# Substitutions in a minibinder against a Caudoviricetes coil containing protein

The target was a coil containing protein from unclassified Caudoviricetes, possibly one domain of it.

Target sequence: MSKVIYADCYDPDNRYVIYEDTPHEVVRNTYKWVNYKDKSGKLLPSPVQVLLKDLDKSHLETLCYFTLKGFPESVNKFMVDEWNYRIDMEI

Starting binder sequence: SLSKDDGKRLMEMVMKFQGVSKKDQKKVQKIVDDFYKIKDPSENDIMDFILSLAKIVGMSPFNLAYSFGFV

This is the structural model for those sequences.
């Protein structure tokens, strides 16, 4: 049985899971990032969900370099895999 | 990193979005108040803060740390 490495915590009506062996093509169309801030770093009036494939390049780059110890590595893995995917697919 | 006022506003948005109980809202408010009393918080202080909040609100610690500006 494949290991669950991420379970959605944001939408109780549309919960999803990502497994260790889930292909990145599926991950990028499944994982949603929740923005509480706009691009300038100002707090939004309400949160906005964005698919991993739709994260803009500068935001994705920032998330790839997360360095605090002890946090779940699966989300950082998704960001790095998306970065590499875009390079490989020339997008 | 966020000011105390912006940290409180962030947690109000998070608690509304996640549907956090009034009892747990009081716990979150205390955790936020206590964190902002720390002069020059250490990496361990920041981690404890983020993990405590994330457990209560049921949110990804990674996203919460990013949203507070610790990343």
């Amino acid at each position: 049985m494949s290991k669950v490495i991420y379970a959605d915590c944001y939408d109780p009506d549309n919960r999803y899971v990502i497994y260790e062996d889930t292909p990145h093509e599926v991950v990028r169309n499944t994982y949603k990032w929740v923005n509480y801030k706009d691009k300038s770093g100002k707090l939004l009036p309400s949160p906005v969900q964005v698919l991993l494939k739709d994260l803009d390049k500068s935001h994705l780059e920032t998330l790839c370099y997360f360095t605090l110890k002890g946090f779940p590595e699966s989300v950082n893995k998704f960001m790095v895999d998306e970065w590499n995917y875009r390079i490989d697919m020339e997008i | 990193s966020l000011s105390k006022d912006d940290g409180k506003r962030l947690m109000e948005m998070v608690m509304k979005f996640q549907g956090v109980s009034k009892k747990d809202q009081k716990k979150v408010q205390k955790i936020v108040d206590d964190f902002y009393k720390i002069k020059d918080p250490s990496e361990n202080d920041i981690m404890d803060f983020i993990l405590s909040l994330a457990k209560i609100v049921g949110m990804s610690p990674f996203n919460l740390a990013y949203s507070f500006g610790f990343v």

All structures and binding effects described here were predicted by computation, and none was measured.

## Valine 14 to asparagine

In the starting design, which served as the first baseline, binder Val14 lay in helix 1 against target Tyr36. With asparagine there, the modelled interface deteriorated sharply, and the mutant had no reliable pose. A polar amide was probably a poor replacement for a compact hydrocarbon beside the aromatic ring.

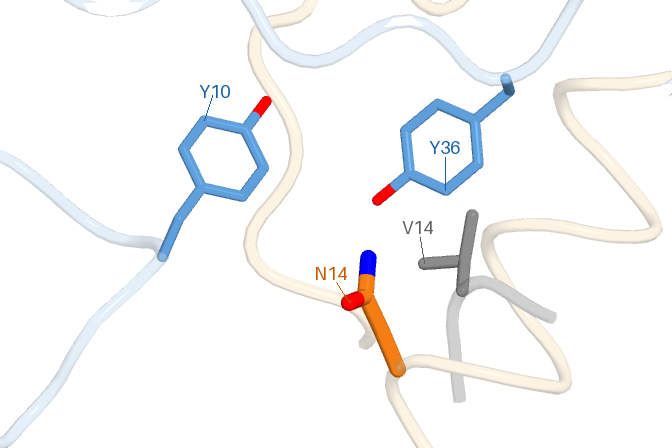
Valine 14 to asparagine near target Tyr10 and Tyr36, with the old side chain gray, the new one orange and target residues blue. The close-ups each come from a single predicted structure, whose polar contacts are dashed; the text goes by what most predictions agree on, which may be fewer bonds.

## Phenylalanine 17 to methionine, asparagine 44 to lysine, isoleucine 50 to valine, serine 67 to aspartate

Binder Phe17, in helix 1, touched target Tyr10, Val34 and Pro47. In helix 3, Asn44 had no lasting partner and Ile50 met target Phe71, while Ser67 in helix 4 met target Tyr36.

The modelled interface deteriorated. Met17 no longer reached target Val34, and binder Asn63 lost its hydrogen bond to that residue's backbone. Val50 and Asp67 kept their partners, with Asp67 adding a backbone bond to target Lys37, and Lys44 stayed unengaged. Weaker anchoring at Val34 may have mattered, but no substitution was isolated.

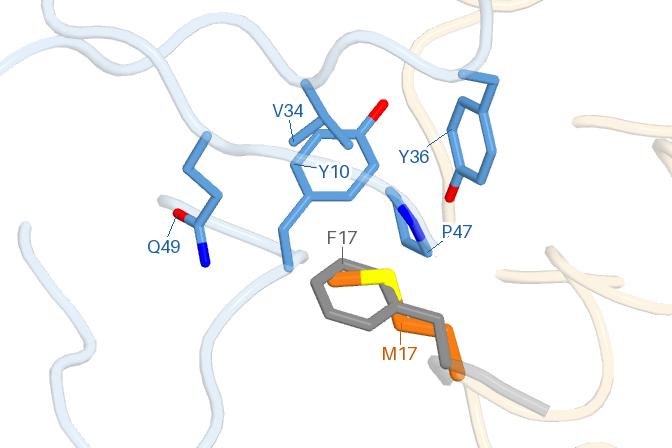
Phenylalanine 17 to methionine beside target Tyr10, Val34 and Pro47.

## Leucine 10 to arginine, methionine 13 to arginine, phenylalanine 17 to valine, methionine 47 to lysine

Binder Leu10 and Met13, in helix 1, both covered target Tyr36 and Leu43, with Met13 also reaching Ser46. Phe17 lay against target Tyr10, Val34 and Pro47, and binder Met47 against target Gly70 and Phe71.

This mutant's modelled interface deteriorated severely, leaving its placement uncertain. Three new positive charges at largely nonpolar contacts may together have been too costly to shield from water.

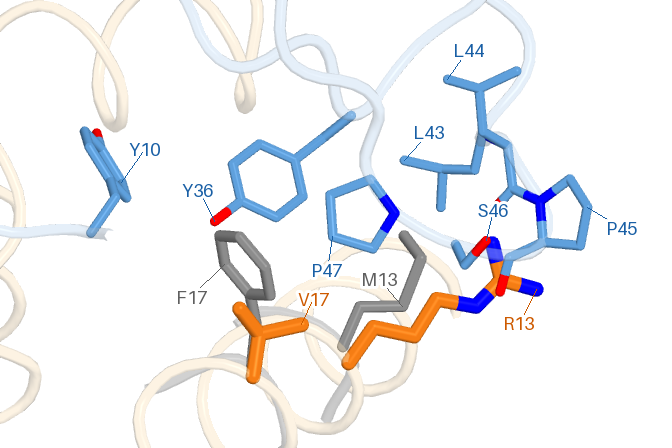
Methionine 13 to arginine and phenylalanine 17 to valine near target Tyr10, Tyr36 and Leu43.

## Asparagine 63 to lysine

From helix 4, binder Asn63 rested on target Trp33 and hydrogen-bonded to Tyr10 and the Val34 backbone. Lysine made the modelled interface deteriorate greatly, and no dependable pose emerged. A short amide can both donate and accept hydrogen bonds, which the long, charged replacement presumably could not reproduce.

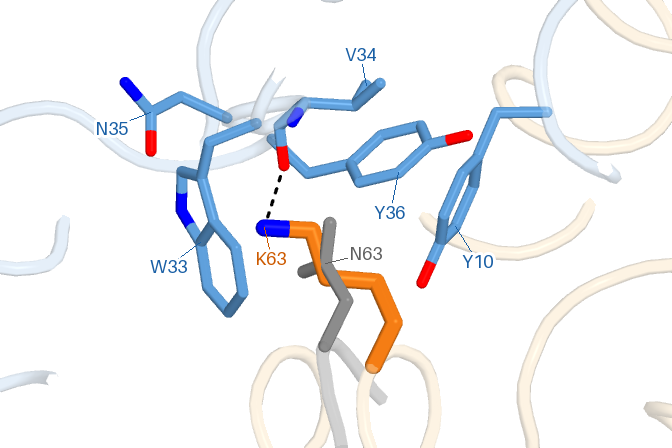
Asparagine 63 to lysine among target Tyr10, Trp33 and Val34.

## Leucine 10 to lysine, glutamine 18 to serine, phenylalanine 62 to isoleucine, tyrosine 66 to threonine

Binder Leu10 touched target Tyr36 and Leu43, and Gln18 bonded to the target Cys9 backbone. In helix 4, Phe62 met target Trp33, Leu63 and Val75. Binder Tyr66 lay against target Trp33, His59 and Leu63, hydrogen-bonding to His59 and, through backbone, to Lys37.

A large deterioration of the modelled interface followed, with no trustworthy pose. Threonine could hardly span tyrosine's contacts, and isoleucine and threonine both favor helices less than leucine does, but the individual costs remained unknown.

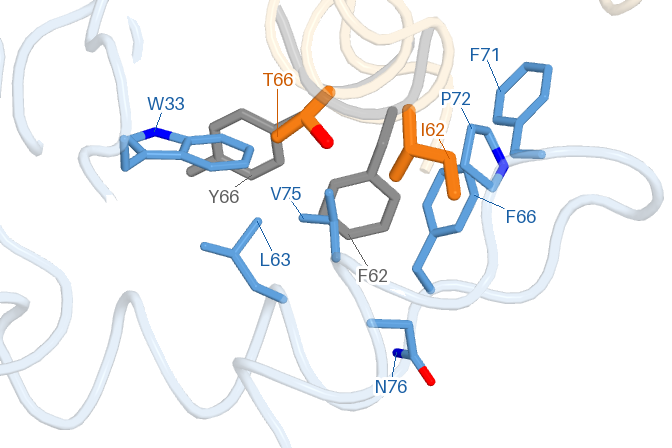
Tyrosine 66 to threonine and phenylalanine 62 to isoleucine near target Trp33, Leu63 and Val75.

## Methionine 13 to serine

Binder Met13 extended across target Tyr36, Leu43 and Ser46. Shortening it left the modelled interface essentially unchanged, and the baseline stood. Ser13 only grazed Tyr36, and binder Asp6 and Arg9 lost touch with target Leu43, suggesting that these contacts contributed little.

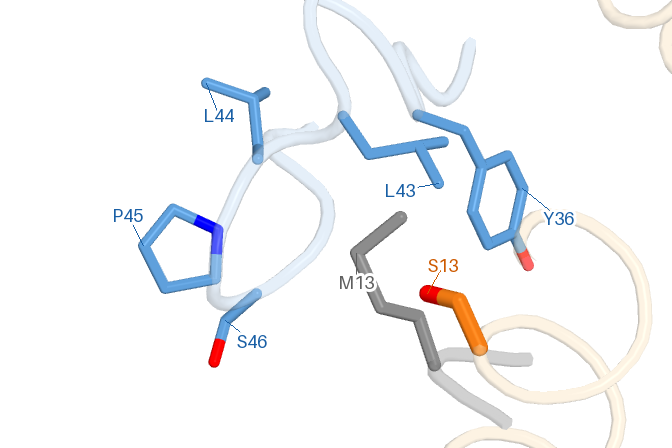
Methionine 13 to serine beside target Tyr36, Leu43 and Ser46.

## Phenylalanine 62 to leucine

The ring of binder Phe62 sat among target Trp33, Leu63 and Val75. With leucine, the modelled interface improved greatly, and this mutant became the baseline.

Leu62 kept the Trp33 and Leu63 contacts and gained a backbone hydrogen bond to target Glu73, while binder Met47 left target Gly70. A smaller side chain, still hydrophobic and well suited to a helix, probably let helix 4 settle nearer the Glu73 loop.

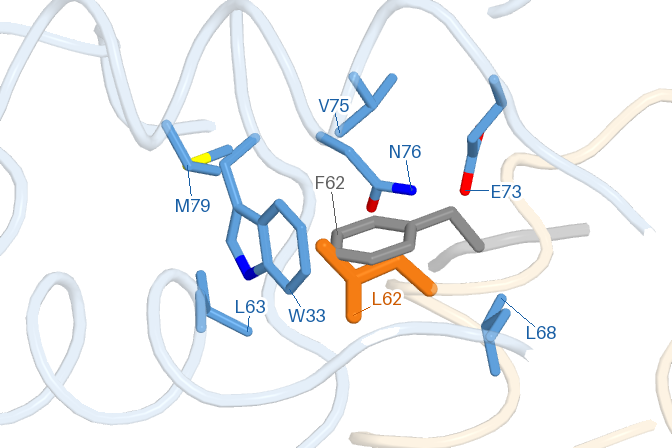
Phenylalanine 62 to leucine among target Trp33, Leu63, Glu73 and Val75.

## Aspartate 6 to asparagine, glutamate 43 to arginine, proline 61 to phenylalanine, serine 67 to aspartate

Binder Asp6 touched target Leu43, and binder Glu43 brushed target Lys69. In helix 4, Pro61 lay against target Phe71 and Glu73, and Ser67 against Tyr36.

The modelled interface deteriorated badly and could not be placed reliably. A bulky ring replacing proline may have crowded the Glu73 loop, although Arg43 could also have repelled target Lys69. Asp67 had now appeared in two poorer mutants, never alone.

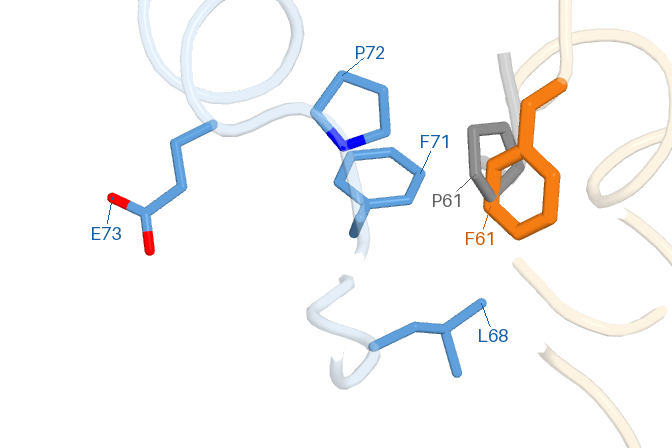
Proline 61 to phenylalanine beside target Phe71, Pro72 and Glu73.

## Phenylalanine 17 to serine, glutamine 18 to glutamate, serine 60 to alanine, leucine 62 to glycine

Binder Phe17 and Gln18 shared target Tyr10, with Phe17 also touching Val34 and Pro47, and Gln18 touching Cys9. Binder Ser60, in the loop before helix 4, and Leu62 both hydrogen-bonded to target Glu73, and Leu62 also met Trp33 and Leu63.

Together, the substitutions caused the modelled interface to deteriorate steeply, without a settled pose. Alanine removed a bonding hydroxyl and glycine a whole hydrophobic side chain, either of which might have loosened helix 4.

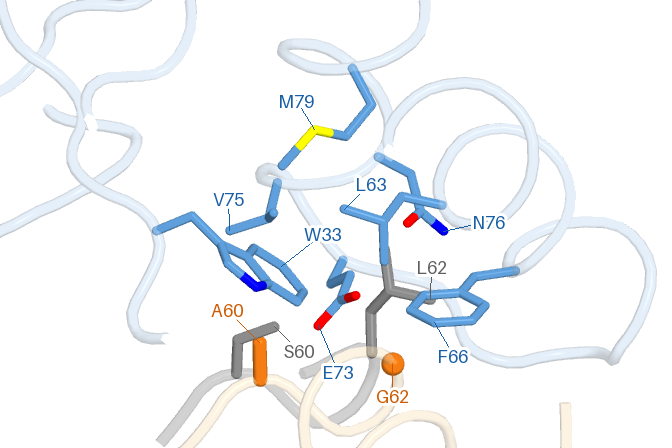
Leucine 62 to glycine and serine 60 to alanine near target Trp33, Leu63 and Glu73.

## Asparagine 63 to tyrosine

In this baseline, binder Asn63 touched target Trp33 and bonded to the Val34 backbone. The modelled interface deteriorated markedly with tyrosine.

Tyr63 contacted target Tyr10, Trp33 and Val34 and hydrogen-bonded to Tyr31, but the backbone bond was gone, and binder Ser67 left target Tyr36. Taken with the lysine mutant, this suggested a site suited to a short polar residue, where extra bulk was no compensation.

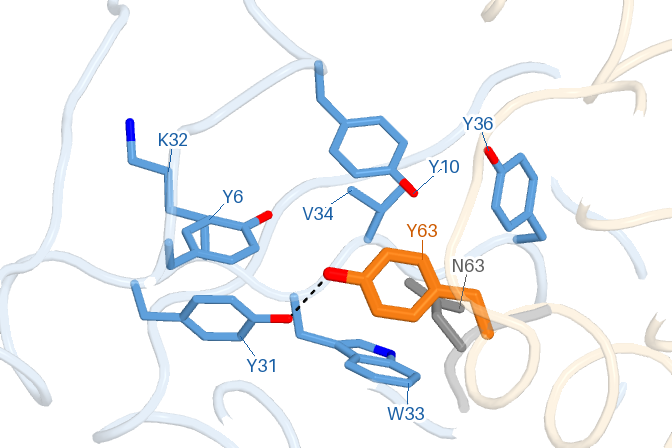
Asparagine 63 to tyrosine among target Tyr10, Tyr31, Trp33 and Val34.

## Valine 71 to proline

Val71, the binder's C-terminal residue, rested on target Phe66. Proline improved the modelled interface and was carried into the next baseline.

Pro71 formed a backbone hydrogen bond to target Lys69, and binder Tyr66 now reached target Phe66. Some contacts lapsed: binder Leu62 with target Leu63, Tyr66 with target Lys37, and Ser67 with target Tyr36. Proline's restricted backbone may have steadied the chain end in a useful position.

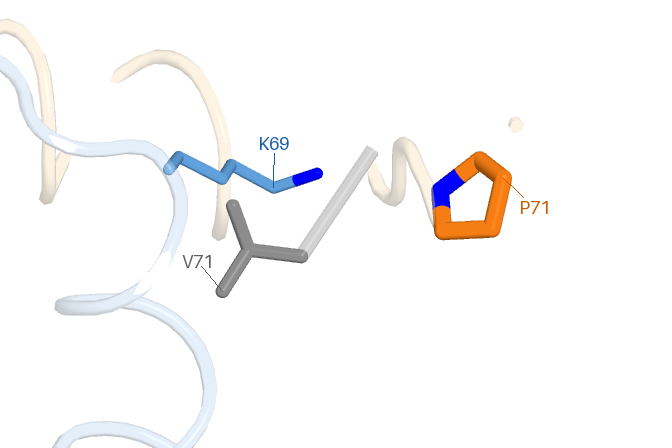
Valine 71 to proline beside target Lys69.

## Phenylalanine 17 to histidine

Binder Phe17 still touched target Tyr10, Val34 and Pro47. Histidine made no appreciable difference to the modelled interface and was not adopted here. His17 kept only Tyr10, while binder Gln18 and Met59 lost that partner and Gln18 lost its bond to target Cys9. These contacts were apparently dispensable.

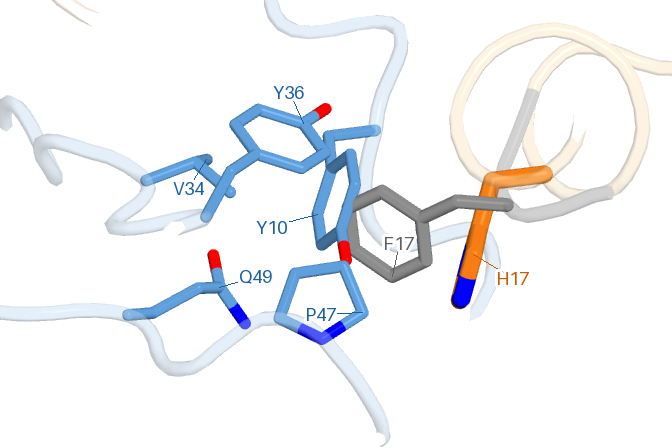
Phenylalanine 17 to histidine near target Tyr10, Val34 and Pro47.

## Aspartate 48 to asparagine

Binder Asp48, in helix 3, had no persistent target contact. The modelled interface held steady when its charge was removed, so the baseline remained. Asn48 was equally unengaged, which probably explained the indifference.

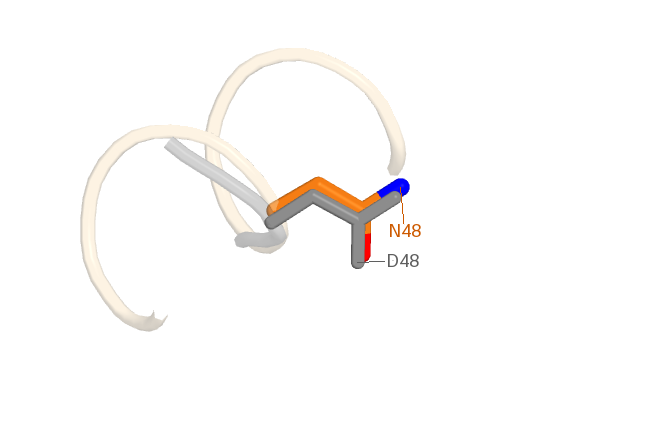
Aspartate 48 to asparagine, with no target residue near enough to show.

## Serine 60 to histidine

Binder Ser60 hydrogen-bonded to target Glu73 and, through backbone, to Tyr10. On substitution, the modelled interface deteriorated strongly.

His60 kept the Tyr10 bond and touched target Pro72 and Val75, but binder residues 60, 61 and 62 all lost Glu73, and Pro71 lost its bond to target Lys69. The larger ring probably displaced a close arrangement that serine's small hydroxyl had supported.

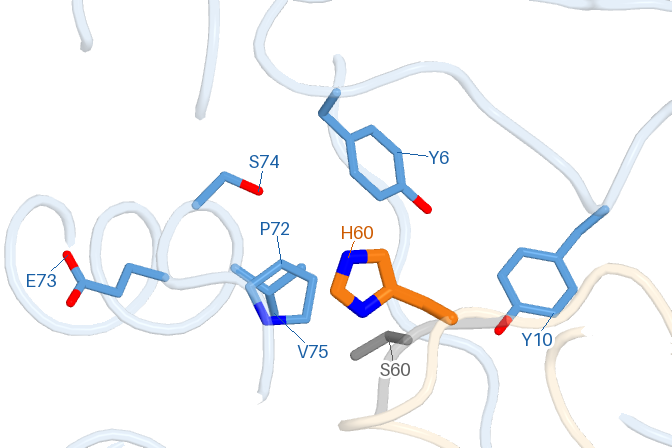
Serine 60 to histidine among target Tyr10, Pro72, Glu73 and Val75.

## Methionine 13 to phenylalanine, phenylalanine 17 to tyrosine, isoleucine 50 to phenylalanine, leucine 62 to asparagine

Binder Met13 touched target Tyr36, Leu43, Ser46 and Pro47, while Phe17 met Tyr10, Val34 and Pro47. Binder Ile50 lay against target Phe71, as did Leu62, which also reached target Phe66 and Thr67 and bonded to Glu73.

The modelled interface deteriorated heavily, yielding no credible pose. A polar residue at hydrophobic position 62 was one plausible cause, and crowding by the three larger side chains was another.

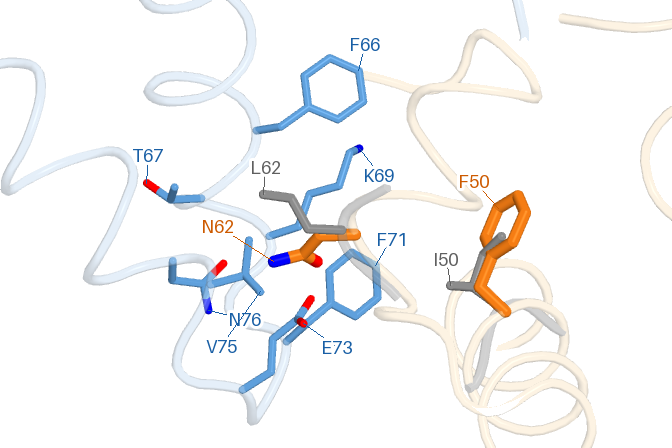
Leucine 62 to asparagine and isoleucine 50 to phenylalanine near target Phe66, Thr67 and Phe71.

## Phenylalanine 17 to serine

This substitution removed the binder ring lying against target Tyr10, Val34 and Pro47. The modelled interface stayed about the same, and the baseline was retained. Ser17 merely brushed target Tyr36 and Pro47. The ring thus seemed unnecessary, hinting that the earlier mutant containing Ser17 had suffered from its other substitutions.

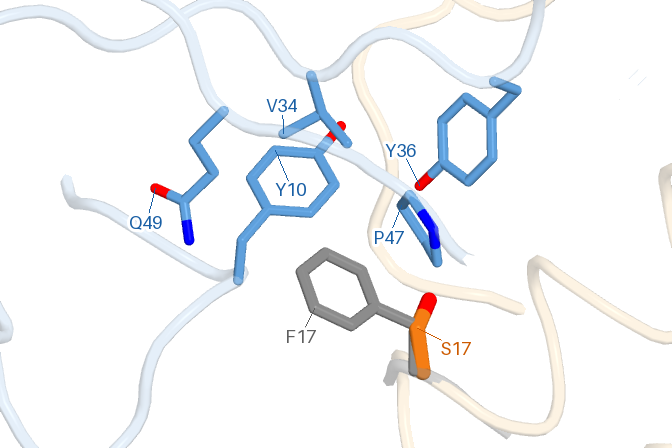
Phenylalanine 17 to serine near target Tyr10, Tyr36 and Pro47.

## Phenylalanine 17 to histidine, methionine 47 to arginine, glycine 58 to valine, alanine 65 to leucine

Binder Phe17 touched target Tyr10, Val34 and Pro47, and Met47 touched target Phe71. Binder Gly58, in a loop, skimmed target Cys9, while Ala65 in helix 4 met target Phe66 and Phe71. The modelled interface improved, and all four substitutions were kept.

His17 touched target Tyr10 and bonded to its backbone. Arg47 retained target Phe71 and bonded to the Lys69 and Gly70 backbones. Val58 settled against target Cys9, and Leu65 against target Phe66 and Lys69. Binder Leu62 gained target Val75 and Asn76, and Tyr66 recovered its Lys37 bond, although Gln18 and Met59 again lost contacts. Since His17 alone had been neutral, the gain probably required some of the other three, through fuller packing or arginine's hydrogen bonds.

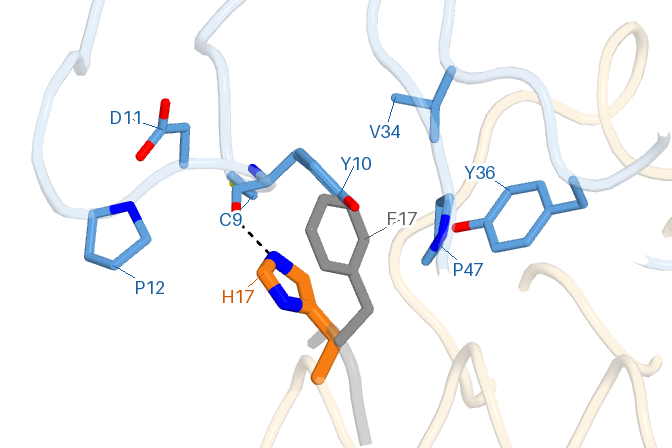
Phenylalanine 17 to histidine beside target Cys9, Tyr10 and Pro47.

## The resulting design and the target's preferences

That mutant was the best overall, carrying His17, Arg47, Val58, Leu62, Leu65 and Pro71. Its modelled interface was confidently predicted and greatly improved over the start.

Final binder sequence: SLSKDDGKRLMEMVMKHQGVSKKDQKKVQKIVDDFYKIKDPSENDIRDFILSLAKIVVMSPLNLLYSFGFP

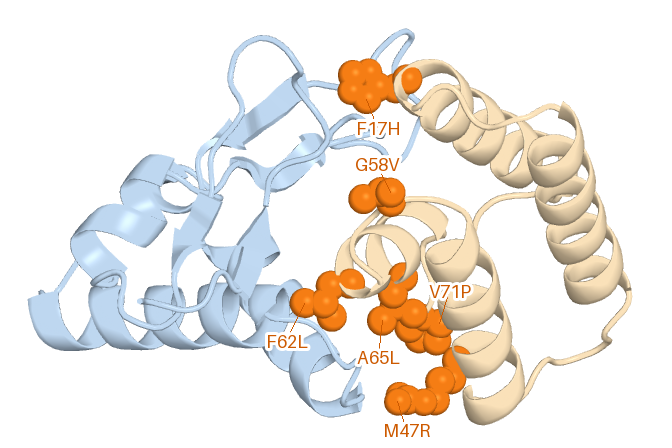
The whole final complex, with the target pale blue, the binder pale orange and side chains differing from the start as orange spheres.

The predictions favored an interface carried by helix 4 and the loop before it. They preferred a small hydrogen-bonding serine at binder position 60 for target Glu73, leucine over phenylalanine at 62, and asparagine at 63 for the target Val34 backbone. Elsewhere, they favored nonpolar valine at 14 against target Tyr36 and proline at 71 beside target Lys69.

Binder Leu10, Ile50, Pro61 and Tyr66 supplied hydrophobic contacts that seemed worth retaining, although none was tested alone. Arg47, Val58 and Leu65 were supported only as a group. Positions 13, 17 and 48 tolerated the single substitutions tried.

The clearest things to avoid, by these predictions, were a polar amide at 14 and larger side chains at 60 or 63, even when they made new contacts. More tentatively, the models disfavored glycine or a polar residue at 62 and several charges introduced onto nonpolar patches.